The target is a C40 family peptidase from Streptomyces, possibly a single domain of the full protein.

Target sequence: LGDDSSASGRAAAAFSAAQSKIGSPYVYGASGPSSYDCSGLTSWAYAQAGVSIPRTSEAQAGIGTRLTRSQLQVGDLVFFFNDLHHVGLYAGNGQILHAPRTGTVVRYESMDTIGGPFMFGVRV

Its binding site consists largely of loops, which present Tyr26, Tyr28, Phe81, Asp83, His85, Ile114 and the stretch from Pro100 to Thr104. Strands contribute His86, His98, Arg107 and Glu109, and helices add Cys38, Ser57 and Glu58. The binder is a helical minibinder of 93 residues that meets this surface mainly through its fourth helix.

Starting binder sequence: MSLIDQTMEVVEKASKAEDKEAFARYEKEAARLAREALAAGEKISDEQRERLRELGKAFLQRADELITMPEPDAPLGYAVQGLMHKLDRIIEQ

A model of the two together, with the target as the first chain:
């Protein structure tokens, strides 16, 4: 059963952890357990899978090989805006799971409705 | 007047903006100045760092007051996130 330490196992565990937080409010600077910002959610989620990643979205963008949209797999980090200030977890089918912005909650959203460009993904 | 000082001045104006339209104008100007300060490699003093932390908190509080709906102004919401990202980078220099 124990493939939890592999990239696919880590990503699945992180994604499952993030799913458990759907509905949690977005709060800038928050990393759980009751509220999150974008990179706070991703860092919290991967921590539940036993993997430490940096706290900020820009630092997270530098931890691995950059992926094109067609290379994305569920649980990959996905970055938006030229300054990389937004990140979520790829959810498949062009969707992400993320903490979007002030006034919203952790939720699914189409990558095509984010108000800035998709830049690349990163596999943890 | 340094780019960091100019940024702090405009962030303070945003934190005191009377409505969302004024807030958005100041946010846009502050984001431009913060981007320029980062590009120029300006160093921040301890006094500026403390002040900028205070101003960032006031700015976020004003954003929370003005962006209250479940379906907020997405461009402004992401702009707020982007400015805070830049301010945190300046603070951590």
């Amino acid at each position: 059963l124990g493939d939890d330490s592999s990239a696919s196992g880590r990503a699945a565990a992180a994604f499952s952890a993030a799913q458990s937080k759907i509905g949690s409010p977005y709060v800038y600077g928050a990393s759980g357990p009751s509220s999150y910002d974008c990179s706070g959610l991703t860092s919290w989620a991967y921590a539940q899978a036993g993997v430490s990643i940096p706290r900020t979205s820009e630092a997270q963008a530098g931890i691995g090989t950059r992926l094109t949209r067609s290379q994305l797999q569920v649980g990959d980090l996905v970055f938006f805006f030229n300054d990389l200030h937004h990140v979520g977890l790829y959810a498949g089918n062009g969707q992400i799971l993320h903490a979007p912005r002030t006034g919203t909650v952790v939720r699914y959203e189409s990558m095509d409705t984010i108000g800035g460009p998709f830049m690349f993904g990163v596999r943890v | 007047m340094s780019l960091i000082d100019q940024t702090m001045e405009v962030v303070e104006k945003a934190s005191k903006a009377e409505d969302k339209e004024a807030f958005a104008r100041y946010e846009k100007e502050a984001a431009r100045l913060a981007r320029e300060a980062l590009a120029a490699g300006e160093k921040i003093s301890d006094e500026q760092r403390e002040r900028l932390r205070e101003l960032g908190k006031a700015f976020l509080q004003r954003a929370d007051e003005l962006i209250t709906m479940p379906e907020p102004d997405a461009p402004l919401g992401y702009a707020v996130q982007g400015l805070m990202h830049k301010l945190d980078r300046i603070i951590e220099q």

All structures and outcomes described here are computed predictions, and none has been checked by experiment. Each candidate is built from and compared with the reference, the best design up to that point. Mutations always refer to the binder.

## Candidate 1: Ile67Gln

With Ile67Gln, predicted binding goes down. Binder Ile67 lies in a loop and rests against target Thr102, whereas the glutamine variant cannot be placed reliably on the target. A branched hydrocarbon probably suits the threonine's methyl group better than a flexible amide does.

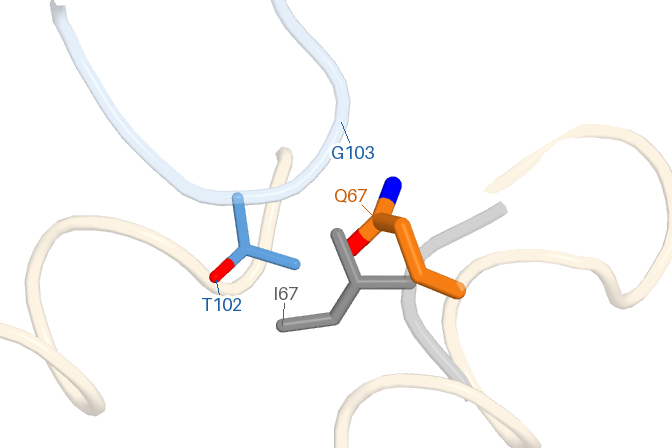
Ile67Gln overlaid on the earlier pose near target Thr102 and Gly103, with the old side chain gray, the new one orange and target residues blue. Here and below, any dashes link polar atoms that lie close in one sampled model; only those that persist from model to model count as bonds in the text.

## Candidate 2: Asp64Asn+Tyr78His+Arg89Gln

For Asp64Asn+Tyr78His+Arg89Gln, the prediction is weakened binding relative to the reference. Binder Tyr78, on helix 4, nestles among target Phe81, His86, Pro100, Arg101 and Ile114. Binder Arg89 pairs with target Glu58, and Asp64 grazes target Thr102. No dependable pose emerges; the smaller ring and the removed charges could each contribute.

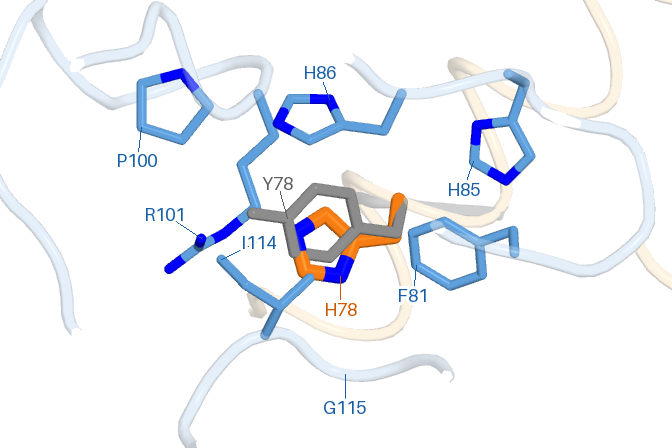
Tyr78His overlaid on the earlier pose among target Phe81, His86, Pro100, Arg101 and Ile114.

## Candidate 3: Leu60Phe+His85Tyr

If Leu60Phe+His85Tyr is tested, it is expected to fall behind the reference. Binder Leu60, on helix 3, leans on target Tyr28. Binder His85 hydrogen-bonds to that tyrosine through its backbone and touches the target's own His85. The variant's placement is uncertain, perhaps because one or both larger side chains crowd this region.

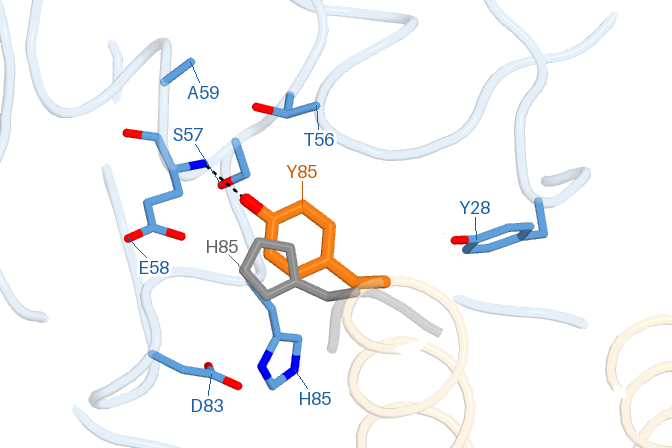
His85Tyr with target Tyr28, Glu58, Asp83 and His85.

## Candidate 4: Met8Gln+Gly77Ala+Gln81Glu

Met8Gln+Gly77Ala+Gln81Glu sends predicted binding sharply up. Binder Glu81, on helix 4, keeps the glutamine's hydrogen bonds to target Tyr26, His85 and His86, gives up the one to the Pro100 backbone, and adds close contact with Tyr28 and His86. A carboxylate plausibly makes a stronger acceptor for these donors. Binder Ala77 presses on target Arg101, which glycine only brushed, while position 8 makes no lasting contact.

Elsewhere, binder Pro70 gains a backbone hydrogen bond to target Arg101 and contact with Gly103. Binder Glu71 gains a salt bridge to target Arg107, while Arg89 loses its bridge to target Glu58. The credit cannot be assigned to one mutation, and all three enter the new reference.

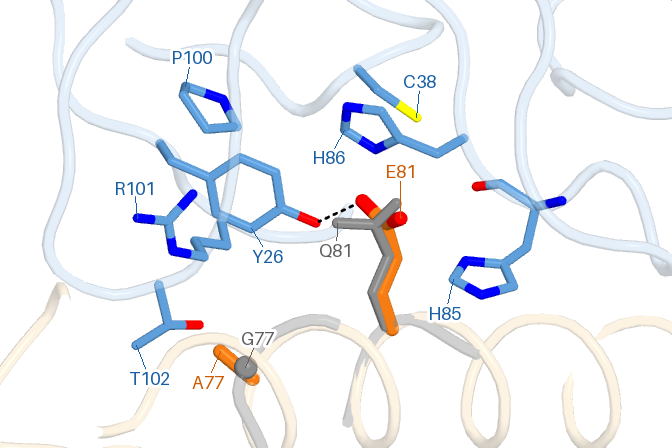
Gln81Glu and Gly77Ala with target Tyr26, His85, His86, Pro100 and Arg101.

## Candidate 5: Asp64Leu+Glu71Gln+Tyr78Gln

The call for Asp64Leu+Glu71Gln+Tyr78Gln is much weaker predicted binding. In the reference, binder Glu71 reaches from its loop to form salt bridges with target Arg101 and Arg107, and Tyr78 now also hydrogen-bonds to that Arg101. Removing both the charge and the ring may explain why no reliable complex is found, although the change at binder Asp64, beside target Thr102, could add to it.

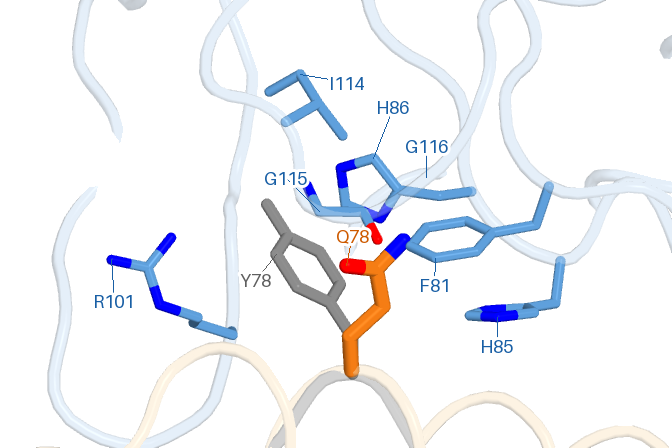
Tyr78Gln overlaid on the earlier pose near target Phe81, His86, Arg101 and Ile114.

## Candidate 6: Met69Gln+Pro72Glu

Put to the test, Met69Gln+Pro72Glu is predicted to come out far ahead of the reference. Neither position holds a stable target contact before or after, and the only gain is between binder Tyr78 and target Pro100. The contacts do not explain so large an effect; the junction of the loop and helix 4 may simply settle more favorably. Both mutations are carried forward.

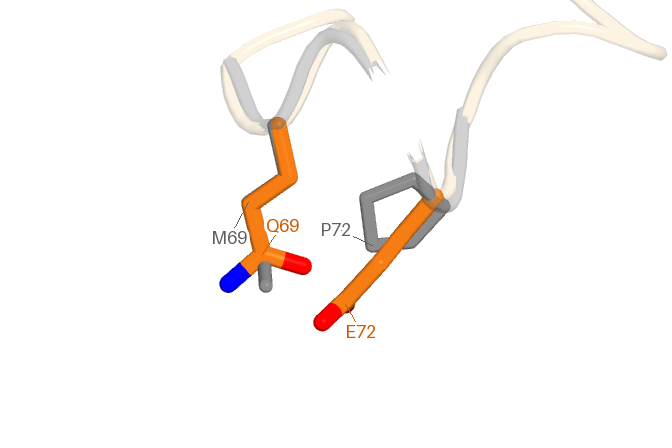
Met69Gln and Pro72Glu, with no target residue close enough to be drawn.

## Candidate 7: Leu60Ile+Glu71Leu+Met84Phe

With Leu60Ile+Glu71Leu+Met84Phe, predicted binding drops steeply, and the pose is unresolved. Leucine cannot reproduce the salt bridges from binder Glu71 to target Arg101 and Arg107. Binder Leu60 and Met84 both lie against target Tyr28, with Met84 adding a backbone hydrogen bond, so their altered shapes may also matter.

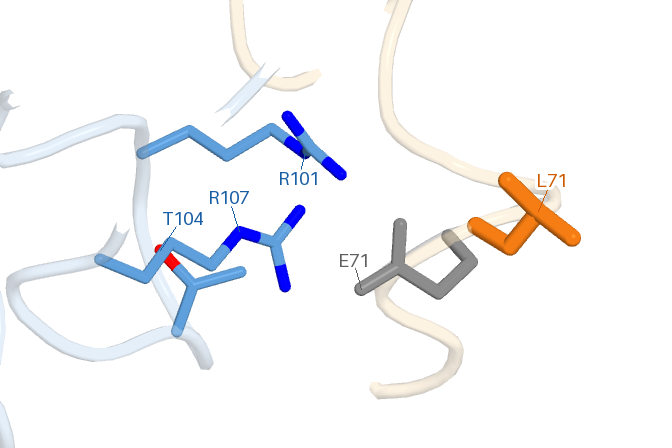
Glu71Leu overlaid on the earlier pose near target Arg101, Thr104 and Arg107.

## Candidate 8: Glu71Gln+Glu81Val

For Glu71Gln+Glu81Val, modelled binding is greatly weakened, with no trustworthy pose. Glutamine at binder position 71 offers no charge to the target's arginines, and valine at 81 offers no side-chain acceptor to target Tyr26, His85 or His86. Either loss could be responsible.

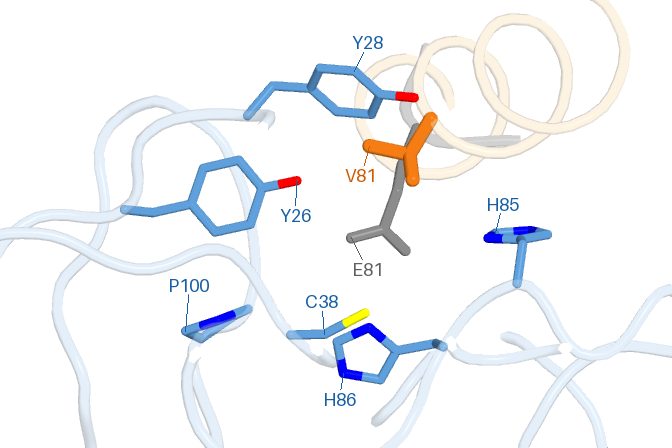
Glu81Val with target Tyr26, Tyr28, His85 and His86.

## Candidate 9: Glu81Asp+Asp88Glu

If tested, Glu81Asp+Asp88Glu is expected to trail the reference. Binder Asp81 still reaches target Tyr26 and Tyr28 but loses both His85 and His86. Binder Glu88 retains the aspartate's hydrogen bond to target Tyr28 and also leans against it. Meanwhile, binder Met84 loses its backbone hydrogen bond to that tyrosine, and binder His85 its bond to the target His85 backbone. Since both charges are conserved, the shorter reach at position 81 is a likely cause.

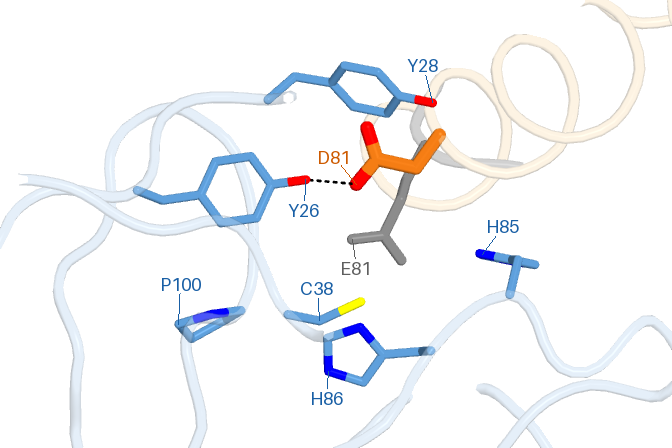
Glu81Asp with target Tyr26, Tyr28, His85 and His86.

## Candidate 10: Tyr78Phe+Gly82Leu+His85Ser

Under Tyr78Phe+Gly82Leu+His85Ser, predicted binding falls a long way, and no convincing pose remains. Phenylalanine lacks the hydroxyl with which binder Tyr78 probably bonds to target Arg101. Leucine adds bulk where binder Gly82 skims target Asp83 and His85. Serine may be too short to replace binder His85, which by now contacts target Tyr28 and hydrogen-bonds to Glu58 and the His85 backbone.

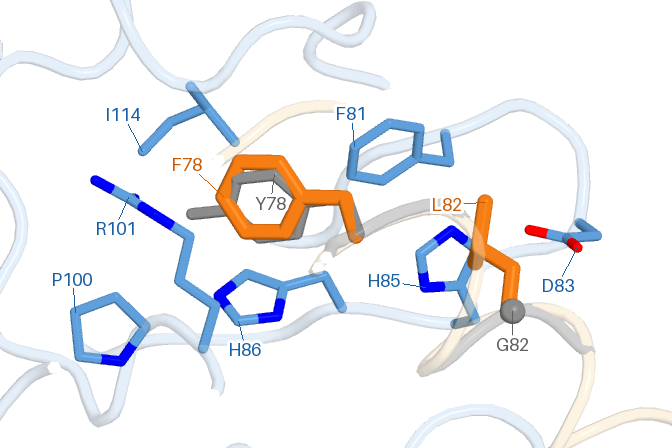
Tyr78Phe and Gly82Leu overlaid on the earlier pose near target Phe81, Asp83, His85 and Arg101.

## Candidate 11: Glu71Arg+His85Phe

The prediction for Glu71Arg+His85Phe is markedly weakened binding, again without a settled pose. Arginine at binder position 71 would face target Arg101 and Arg107 with a like charge. Phenylalanine keeps a ring at binder position 85 but lacks the nitrogens to hydrogen-bond with target Glu58. Both changes plausibly cost something.

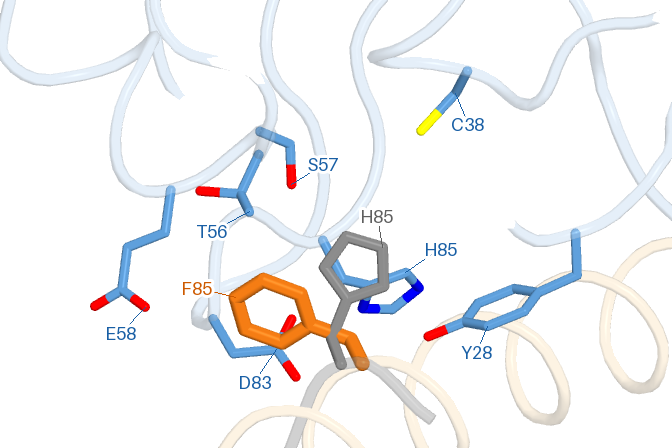
His85Phe with target Tyr28, Glu58, Asp83 and His85.

## Candidate 12: Leu60Ala+Glu71Asp

In a test, Leu60Ala+Glu71Asp is predicted to finish far behind the reference. Binder Asp71 preserves the salt bridges to target Arg101 and Arg107, whereas Ala60 no longer reaches target Tyr28. This points to the lost hydrophobic contact, although the shorter acid may also form poorer bridges.

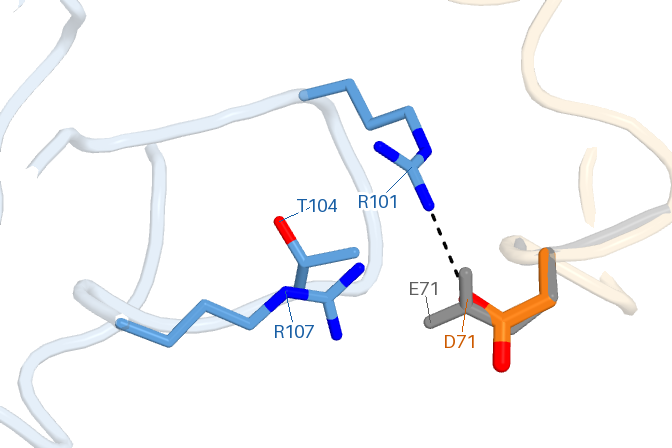
Glu71Asp with target Arg101, Thr104 and Arg107.

## Candidate 13: Lys86Phe

With Lys86Phe, predicted binding declines. Binder Lys86, on helix 4, forms a salt bridge with target Asp83, and phenylalanine merely lies against that residue. As the only mutation here, it suggests that the carboxylate prefers a positive partner to a nonpolar ring.

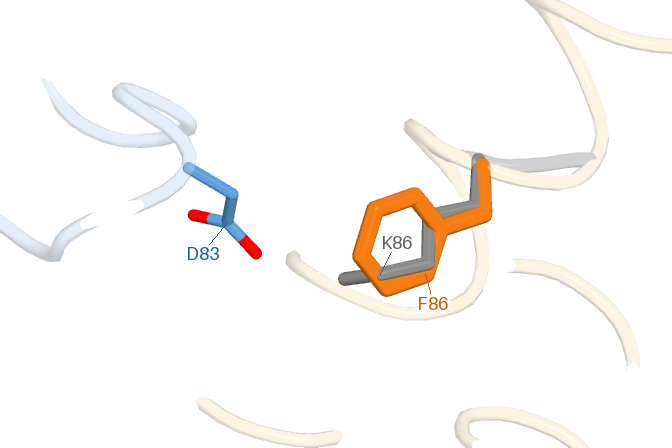
Lys86Phe with target Asp83.

## Candidate 14: Ala74Trp+Gly82Tyr+Arg89Asn

For Ala74Trp+Gly82Tyr+Arg89Asn, computed binding is severely weakened, and the binder's position is indeterminate. Binder Ala74 sits against target Arg101, and Gly82 lies close to target Asp83 and His85, so large rings may not fit on this face of helix 4. Binder Arg89 has only a glancing contact with target Glu58 to lose.

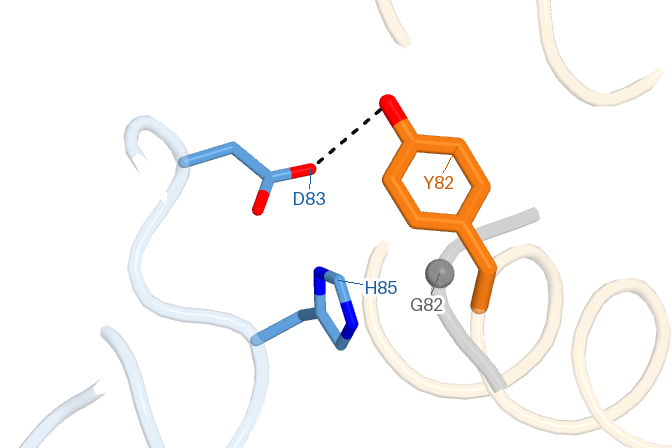
Gly82Tyr with target Asp83 and His85.

## Candidate 15: Glu81Tyr+Lys86Arg

If Glu81Tyr+Lys86Arg is tested, it is expected to fall well short of the reference. Binder Arg86 keeps the salt bridge to target Asp83. Binder Tyr81 lies against target Tyr26, Tyr28 and Arg101 and bonds to the Thr102 backbone, but forfeits the glutamate's hydrogen bonds to Tyr26, His85 and His86. Binder His85 also loses its hold on target Tyr28 and the His85 backbone, though Tyr78 gains a backbone bond to the latter residue. The new contacts apparently cannot replace the polar network.

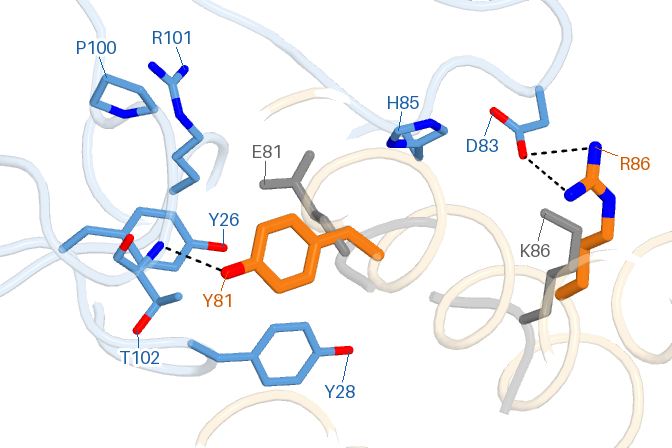
Glu81Tyr and Lys86Arg with target Tyr26, Tyr28, Asp83, His85, Arg101 and Thr102.

## Candidate 16: Ala77Gly

With Ala77Gly, predicted binding goes up. Restoring the binder's original glycine reduces the contact with target Arg101 to a light touch, and binder Tyr78 loses contact with target His85 and Pro100. These losses do not explain the gain, though the arginine may benefit from extra room. The result suggests that Candidate 4 owed its advance to its other mutations. This design becomes the reference.

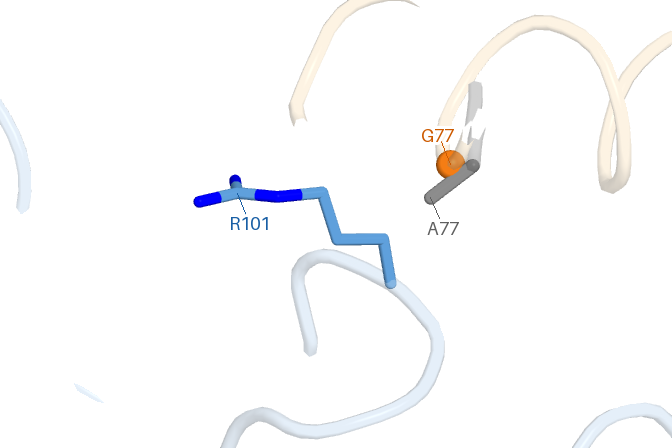
Ala77Gly with target Arg101.

## Candidate 17: Pro70Arg+Tyr78Leu+Asp88Gly

The call for Pro70Arg+Tyr78Leu+Asp88Gly is far weaker predicted binding, with no credible pose. Binder Pro70 rests on target Gly103 and Thr104 and bonds to Arg101 through its backbone; arginine would bring flexibility and positive charge there. Leucine lacks the ring and hydroxyl of binder Tyr78, and glycine lacks the carboxylate that links Asp88 to target Tyr28. Their shares cannot be separated.

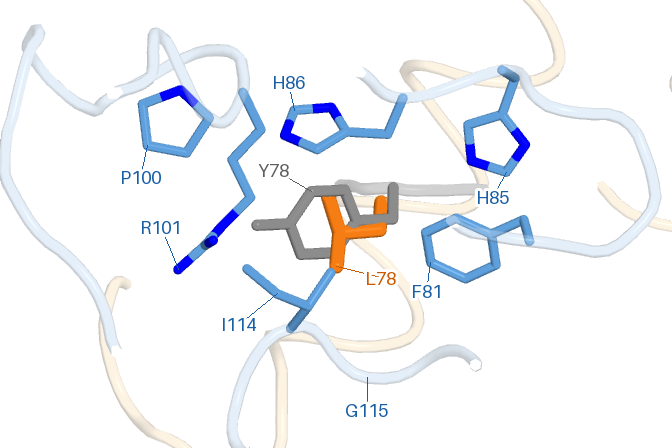
Tyr78Leu with target Phe81, His86, Arg101 and Ile114.

## The final design and the target's preferences

The best design overall is Candidate 16, which carries Met8Gln+Met69Gln+Pro72Glu+Gln81Glu. It is predicted to bind far better than the starting design, with a confidently modelled interface.

Final binder sequence: MSLIDQTQEVVEKASKAEDKEAFARYEKEAARLAREALAAGEKISDEQRERLRELGKAFLQRADELITQPEEDAPLGYAVEGLMHKLDRIIEQ

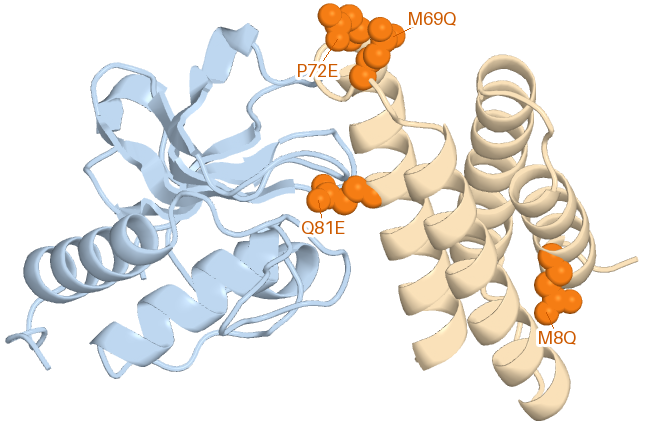
The whole final complex, with the target pale blue, the binder pale orange and side chains that differ from the start as orange spheres.

The predictions favor glutamate at binder position 81, long enough to bond with target Tyr26, His85 and His86, and an acid at 71 facing target Arg101 and Arg107. They favor a positive side chain at 86 for target Asp83, histidine at 85 for target Glu58 and His85, and tyrosine at 78 among target Phe81, His86, Arg101 and Ile114. Binder Leu60, Met84 and Asp88 hold target Tyr28 through nonpolar contact and hydrogen bonds, while Asp64, Ile67 and Pro70 engage the target loop from Arg101 to Thr104. Glutamine at 69 and glutamate at 72 are favored as a pair, despite making no direct contact.

The predictions argue against removing or reversing the charge at binder position 71, shortening or enlarging Glu81, trimming Leu60, replacing Tyr78, or adding bulk at 74, 77 and 82. The evidence is most direct for Ile67, Gly77 and Lys86, each examined by a single mutation; the other preferences are inferred from combinations.